The target is a CBS domain-containing protein from Haloferax, and the sequence shown may be only one domain of it. Its binding site spans helices and loops near the N-terminus, together with strands, loops and a helix toward the C-terminus.

Target sequence: MELLDYETLMRQLRNKRRRLQLQQKSVAHQAGISKSTLNRMERTFSNANYSTVYKVWRVVTDAERENSETAEDLMTGNVAYAQTSDSHRDTALYMRENAFSQMPVKDEDGLIVGSISERELADNSNHDRQIGEIMDEPFIQINKGTSENAVRGLLFDGVGALLVKDSEDVIGIITTADLI

The starting design is a 94-residue minibinder: MRRHKSAEYRRAQAKVLQTIAEVISSNLRELRFLIDELFKTIAELKEVLESGDDDSEEEAIRLNQRIIALLLQIFTKAELIRELIEILIENMNQ

A model of the two together, with the target as the first chain:
């Protein structure tokens, strides 16, 4: 785990304020400090007590949360599925032809029971096997309102993809590529 | 209209829950690391304040800034963990 020092955090906070198009005057007003105090903090990383830094951090972070994307905003719609009875060869060709890196797997009852990646299919020399014999664990399912922060947290901890739900219906898929 | 859920489906769901729990556990270890660093930094600040050396004011400022940074990172990590727990609960209801 990498620790961020104070200067790096303050620089990230300033960059976030600018990206959100928040004026120094507005942030300072909401934080209960003068514009000159905020300008000095951002320019020199000057001494500020915890309360001042926290108030500024909270104003900017709350604004980011209000403007952040959700899983629904980040997803690719029209999720393609493999079936457990599909052949390895046909599935690998289908994924390559459609540039799918990841795909969920359904059983005959329409229940999601696994996942497959193009990379794993490319490494398998036994093309006669069914997907149900070689599939991995299913993807995590998240609600459409799930925050971008949680989406990033899951995907960057090595989770390959996420399925996005509206109620009980899967409406989309998110991969690491969708975040970069 | 609820479908019959096979043993295969139930095993798949259990693996999903285990994966989410592993992500939560990893983030909890990171939170523990941040808290340990906070305690070390507070102890270091206490020593600097008690020393009275000519350089102690600059060092105290640096250590206080590090404490602020650690506290903000603790808050950020705790919020992520809270969201991950909500996702675990949602997947338990599948």

Nothing here has been measured, and every structure and outcome is a computational prediction.

The binder's first helix runs past target Val113, Pro138, Ile140 and Leu154 to Met1 and Leu3. Its second helix crosses target Tyr6, Tyr50, Tyr54 and Trp57, then continues toward Ser147 and Gln141. Each variant makes several binder changes at once and is compared with the parent, meaning the best design so far.

The first variant combines A12E, F33Y and E83S, and the predicted effect is negative. Binder Ala12 sits against target Val113 and Pro138, whereas glutamate keeps only Pro138. Serine at 83 loses the hydrogen bond that Glu83 makes to target Ser147 and hardly reaches Ala150. Tyr33 preserves the contacts with target Met1 and Leu3, so suspicion falls on the other two changes.

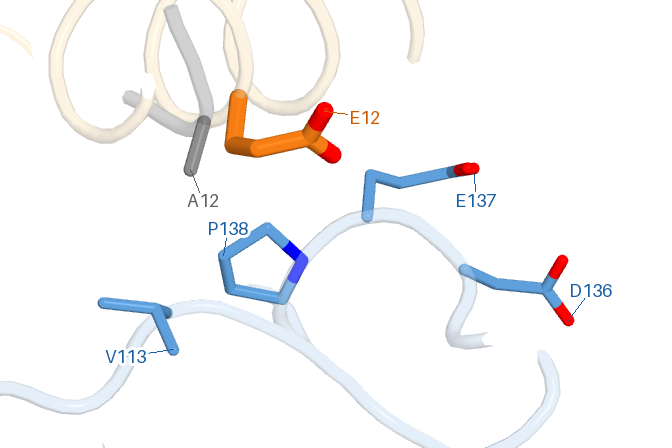
A12E beside target Val113, Glu137 and Pro138, with the old side chain gray, the new one orange and the target's residues blue. Each close-up shows one of several predicted models, with close polar atoms joined by dashes; the description keeps to bonds found in a majority of the models.

With K5W, A12F and E83H, the design is expected to be a weaker binder. Phe12 trades target Val113 for the loop from Met135 to Pro138, His83 exchanges the Ser147 hydrogen bond for contact with target Thr146, and Trp5 only grazes target Leu111. Position 12 touches more of the target without evident benefit, perhaps because a large side chain crowds the helix against that loop.

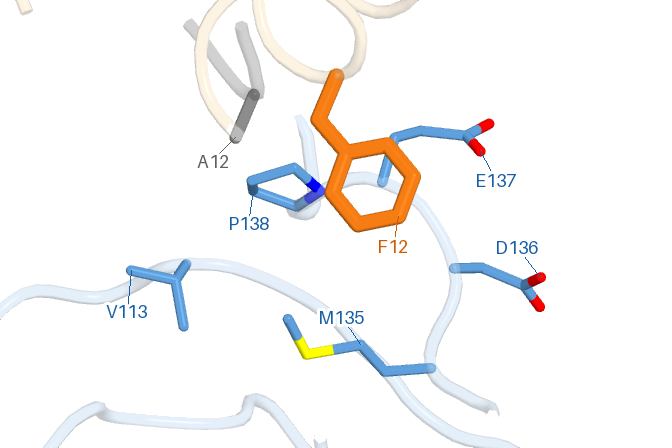
A12F with target Val113 and the loop from Met135 to Pro138.

A12G, E30D and F75I together have a positive predicted effect. Gly12 only brushes target Pro138, Asp30 stays against target Met1, and Ile75 meets target Tyr54 and Trp57 as phenylalanine does. The gains appear elsewhere: binder Glu8 reaches Met135, Gln65 hydrogen-bonds to the Phe45 backbone, and Glu79 forms a salt bridge with Arg58. Smaller side chains may let the helices settle closer, although no single change can be credited. All three carry forward in the new parent.

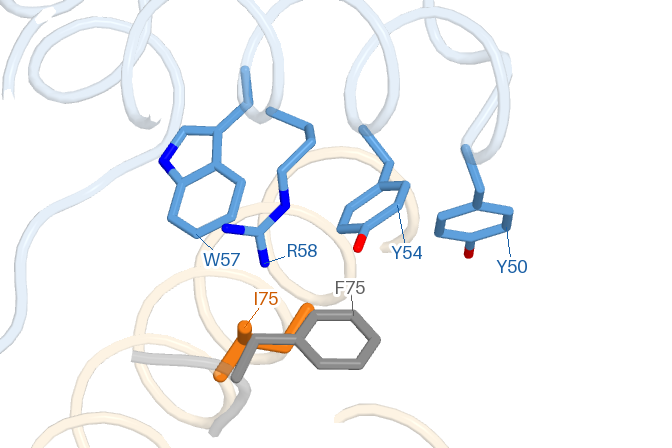
F75I among target Tyr50, Tyr54, Trp57 and Arg58.

For L34F, E90H and Q94L, the predicted effect is neutral. Phe34 adds target Leu3 to its Met1 contact, His90 skims the target strand around Asn143, and Leu94 replaces a hydrogen bond to target Gln141 with nonpolar contact. Binder Glu83 gains a salt bridge to target Arg65, but binder Arg82 also nears that arginine, and the like charges may offset the gain.

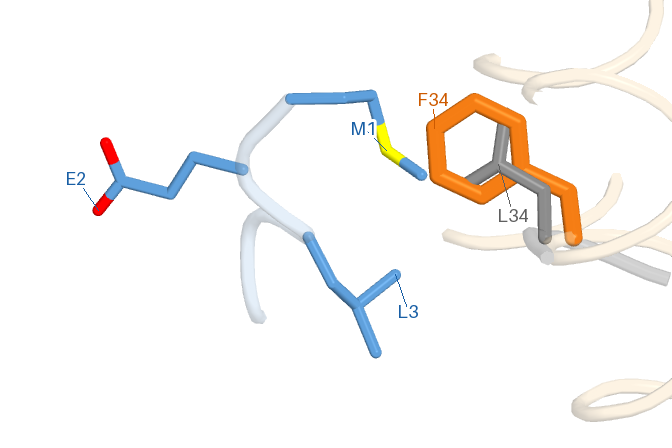
L34F next to target Met1, Glu2 and Leu3.

A variant carrying R3S, V23M and L72E is expected to be a much weaker binder. Binder Leu72 lies against target Tyr54 and Trp57, while glutamate retains only Trp57, and nearby Ile68 and Ala69 lose target Tyr6. Placing a carboxylate against aromatic rings costs it water, which plausibly unsettles this region. Met23 may contribute too, keeping target Leu154 but losing Asp157, whereas Ser3 gives up only a glancing contact with target Leu111.

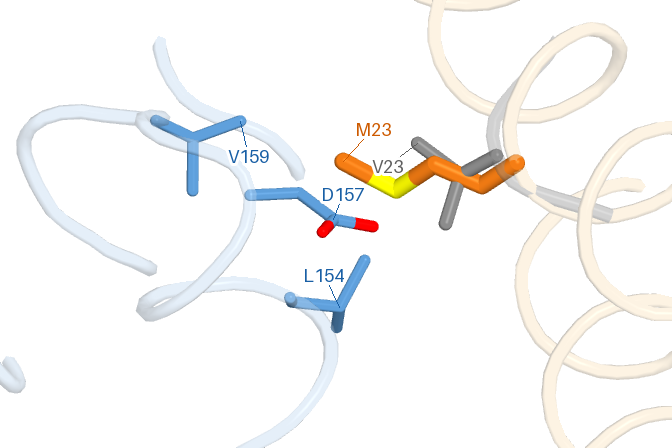
V23M near target Leu154, Asp157 and Val159, with the old binder superimposed on the new pose.

R3K, E8R and N64D leave predicted binding about where it was. Lys3 settles against target Leu111, Arg8 keeps target Met135 and hydrogen-bonds to the Gly132 backbone, and Asp64, previously an unengaged position, hydrogen-bonds to target Tyr50. Meanwhile binder Leu71 loses Tyr50. Exposed hydrogen bonds compete with water, which may explain why adding them earns so little.

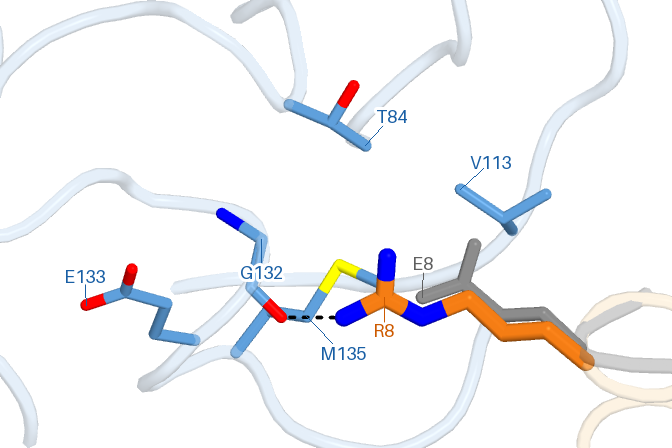
E8R with target Val113, Gly132, Glu133 and Met135.

The predicted effect of F33L, Q65M and A69M is negative. Leu33 shifts from target Leu3 to Met1. Met65 gives up target Tyr6 and the Phe45 backbone hydrogen bond for Asn49, Tyr50 and Val53, while Met69 moves from Tyr6 to Leu9. Binder Ile68 also loses Tyr6 and Val53. The long methionines seem to disrupt an existing fit around Tyr6, despite being hydrophobic.

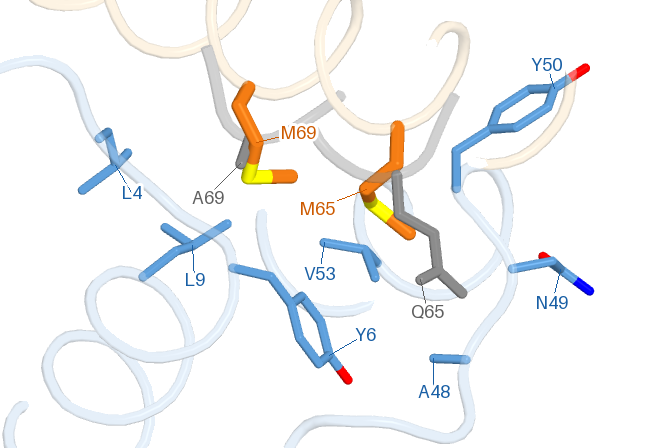
Q65M and A69M among target Tyr6, Leu9, Asn49, Tyr50 and Val53.

Combining L34M, I68E and Q94L yields a design expected to bind about as well as the parent. Met34 adds target Leu3, Leu94 rests on target Gln141 and Lys165, and binder Gln65 loses its backbone hydrogen bond. Glu68 keeps isoleucine's contacts with target Tyr6, Tyr50 and Val53. Perhaps its methylene groups supply the packing while its charged tip stays in water.

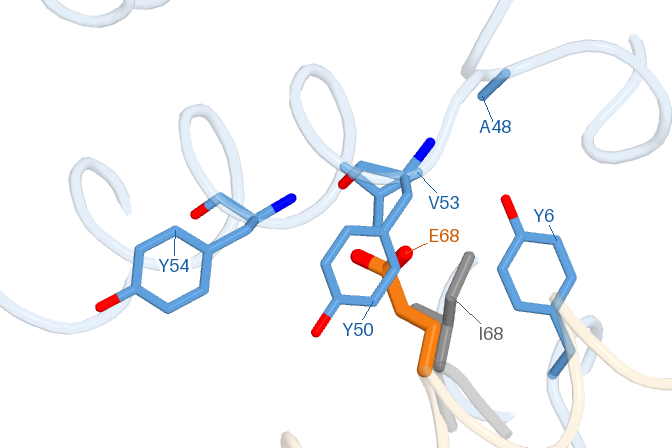
I68E with target Tyr6, Tyr50, Val53 and Tyr54.

F33Y, E83L and E86Q are likewise neutral in predicted effect. Tyr33 touches target Met1 as well as Leu3, and position 86 remains off the interface. Leu83 forfeits hydrogen bonding to target Ser147 but stays against Ala150. That bonding therefore looks dispensable. The Ala150 contact, which serine and histidine fail to hold, may matter more, though both of those variants also enlarge position 12.

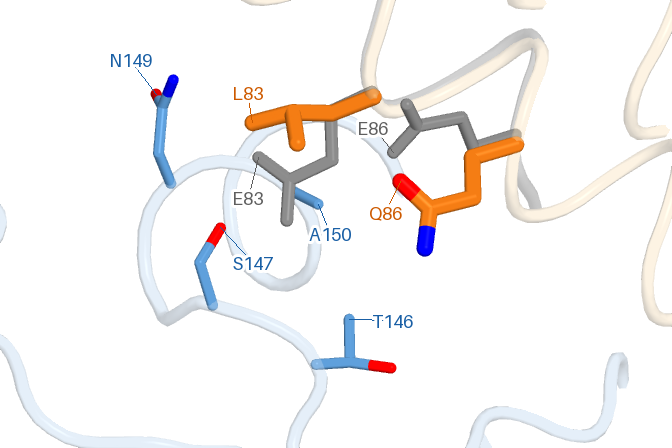
E83L and E86Q near target Thr146, Ser147, Asn149 and Ala150.

V16F, L72I and N91D give what is expected to be a weaker binder. Phe16 keeps target Ile140 but loses Pro138, and binder Glu8 and Tyr9 lose their contacts with target Met135, Leu111 and Val113, suggesting that the ring displaces the start of the helix. Asp91 cannot donate a side-chain hydrogen bond as asparagine does, and the link to the target Gln141 backbone disappears. Ile72 retains target Tyr54 and Trp57 and adds Leu9, so its contacts do not explain the decline.

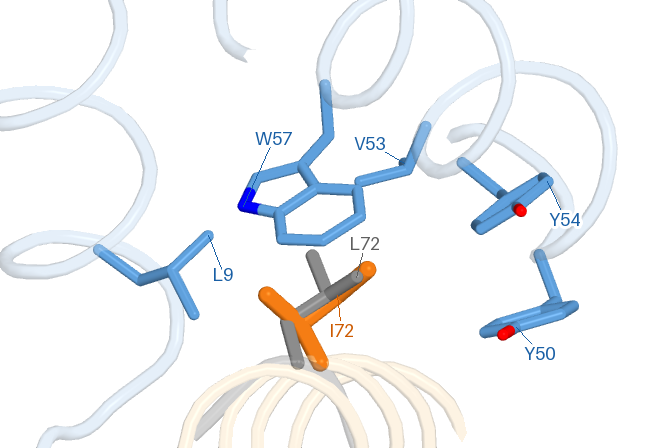
L72I among target Leu9, Tyr50, Tyr54 and Trp57.

With E8L, S26N and L71K, the predicted effect is positive. Leu8 extends from target Met135 to Val113, a nonpolar pair that suits leucine. Asn26 hydrogen-bonds to target Asp157, which serine scarcely reaches, and Lys71 stays against target Tyr50, presumably through its aliphatic stem. Binder Leu72 also gains Tyr50, and Glu79 adds a salt bridge to Arg65. The credit cannot be divided among the three changes, and this variant becomes the parent.

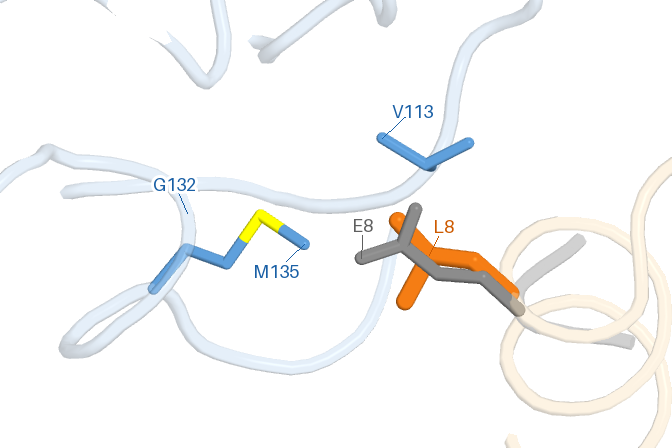
E8L beside target Val113, Gly132 and Met135.

No real difference is predicted for R2H, Y9F and Q94L. Position 2 stays clear of the target, and Leu94 lies against target Gln141 as glutamine does. Phe9 holds target Leu111 and Val113, which suggests that the ring does the work there and tyrosine's hydroxyl is optional.

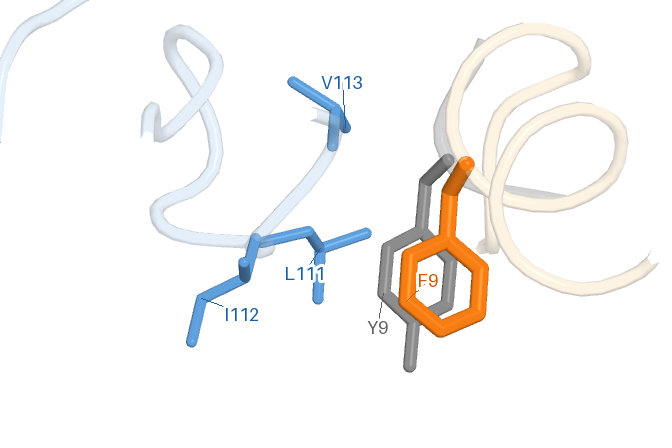
Y9F with target Leu111, Ile112 and Val113.

The variant with L8F, F33Y and Q94L is expected to match the parent. Phe8 keeps target Met135 but not Val113, while Tyr33 and Leu94 preserve their contacts. The bond from binder Asn26 to Asp157 and the bridge from Glu79 to Arg65 both lapse as Leu80 gains target Ala150, so neither polar link appears essential.

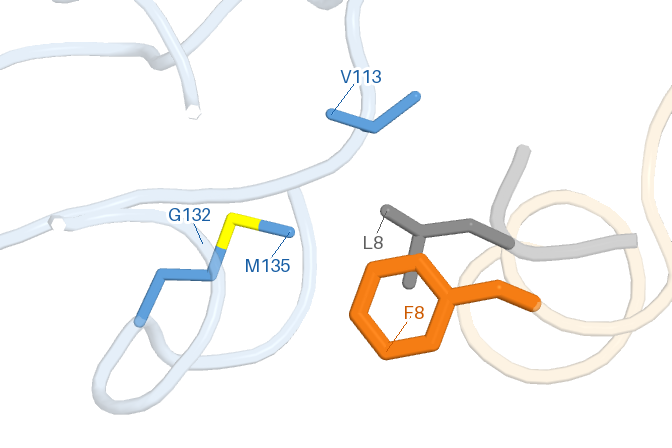
L8F next to target Val113, Gly132 and Met135.

I20S, L72D and E79D have a negative predicted effect. Asp72 hydrogen-bonds to target Trp57 but abandons Leu9, Tyr50 and Tyr54, and binder residues 65, 68 and 69 all lose target Tyr6, echoing the L72E variant. Ser20 nearly loses touch with target Ile140, and the shorter Asp79 no longer reaches target Arg58 or Arg65. Any of these losses could contribute.

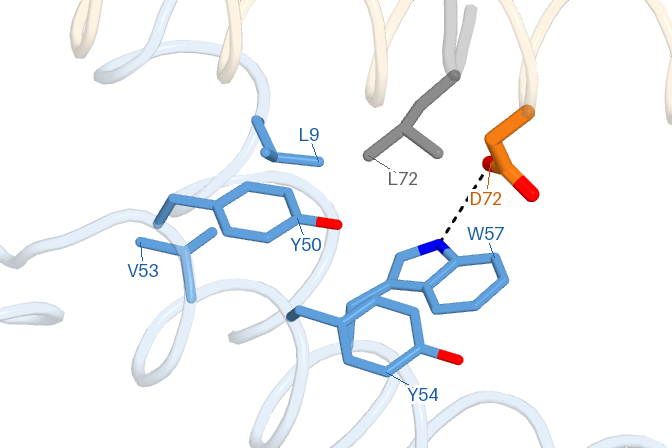
L72D among target Leu9, Tyr50, Tyr54 and Trp57.

For R3K, K5G and N26R, predicted binding is essentially unchanged. Lys3 and Gly5 make no lasting contact with the target, and the residues they replace make little or none. Arg26 loses the hydrogen bond to target Asp157 and forms no salt bridge in its place. Opposite charges do not guarantee a pairing, and Asn26 again appears replaceable.

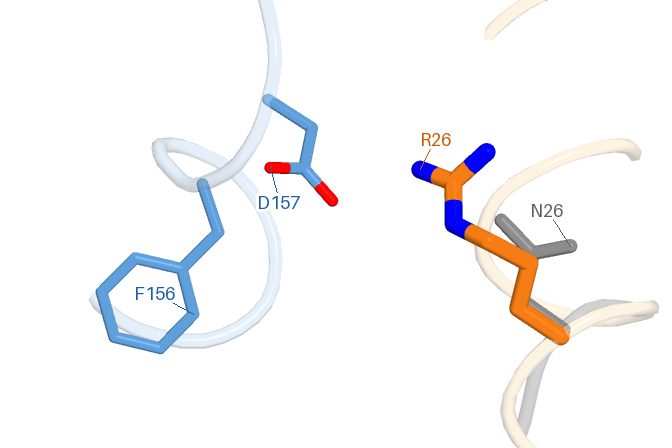
N26R near target Phe156 and Asp157.

The best design overall carries E8L, A12G, S26N, E30D, L71K and F75I. It is expected to be a stronger binder than the starting design, and its interface is predicted with confidence.

Final sequence: MRRHKSALYRRGQAKVLQTIAEVISNNLRDLRFLIDELFKTIAELKEVLESGDDDSEEEAIRLNQRIIALKLQIITKAELIRELIEILIENMNQ

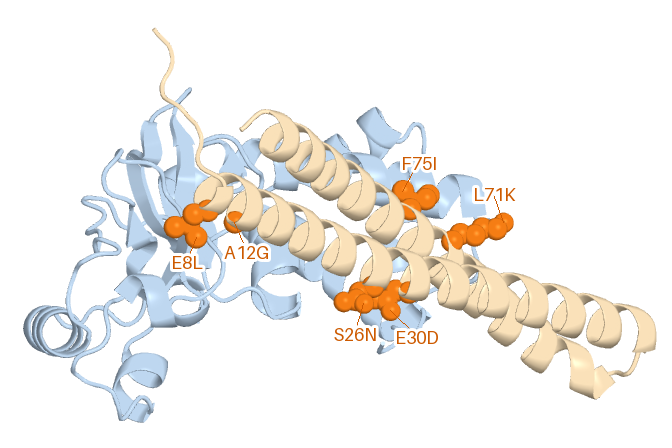
The final complex, with the target pale blue, the binder pale orange and side chains that differ from the start as orange spheres.

On the second helix, the predictions favor nonpolar side chains against target Tyr50, Tyr54 and Trp57, with leucine at binder position 72 and isoleucine at 75. They favor keeping Gln65 and a small residue at 69 beside target Tyr6, a glutamate at 79 long enough to reach Arg58, glutamate or leucine at 83 against Ala150, and Asn91 for the Gln141 backbone.

On the first helix, they favor a hydrophobic residue at 8 and an aromatic ring at 9 for target Leu111, Val113 and Met135, followed by glycine at 12. Val16, Ile20 and Val23 cover the nonpolar stretch of target Pro138, Ile140 and Leu154, and an aromatic residue at 33 suits Met1 and Leu3. Positions 2, 3, 26, 34, 68 and 94 tolerate the alternatives tried in the neutral variants.

Because every change comes with others, the warnings are inferences too. The predictions argue most consistently against an acidic residue at 72 and a larger side chain at 12, and more tentatively against extra bulk at 16, 23, 65 or 69 and shorter side chains at 20 or 79.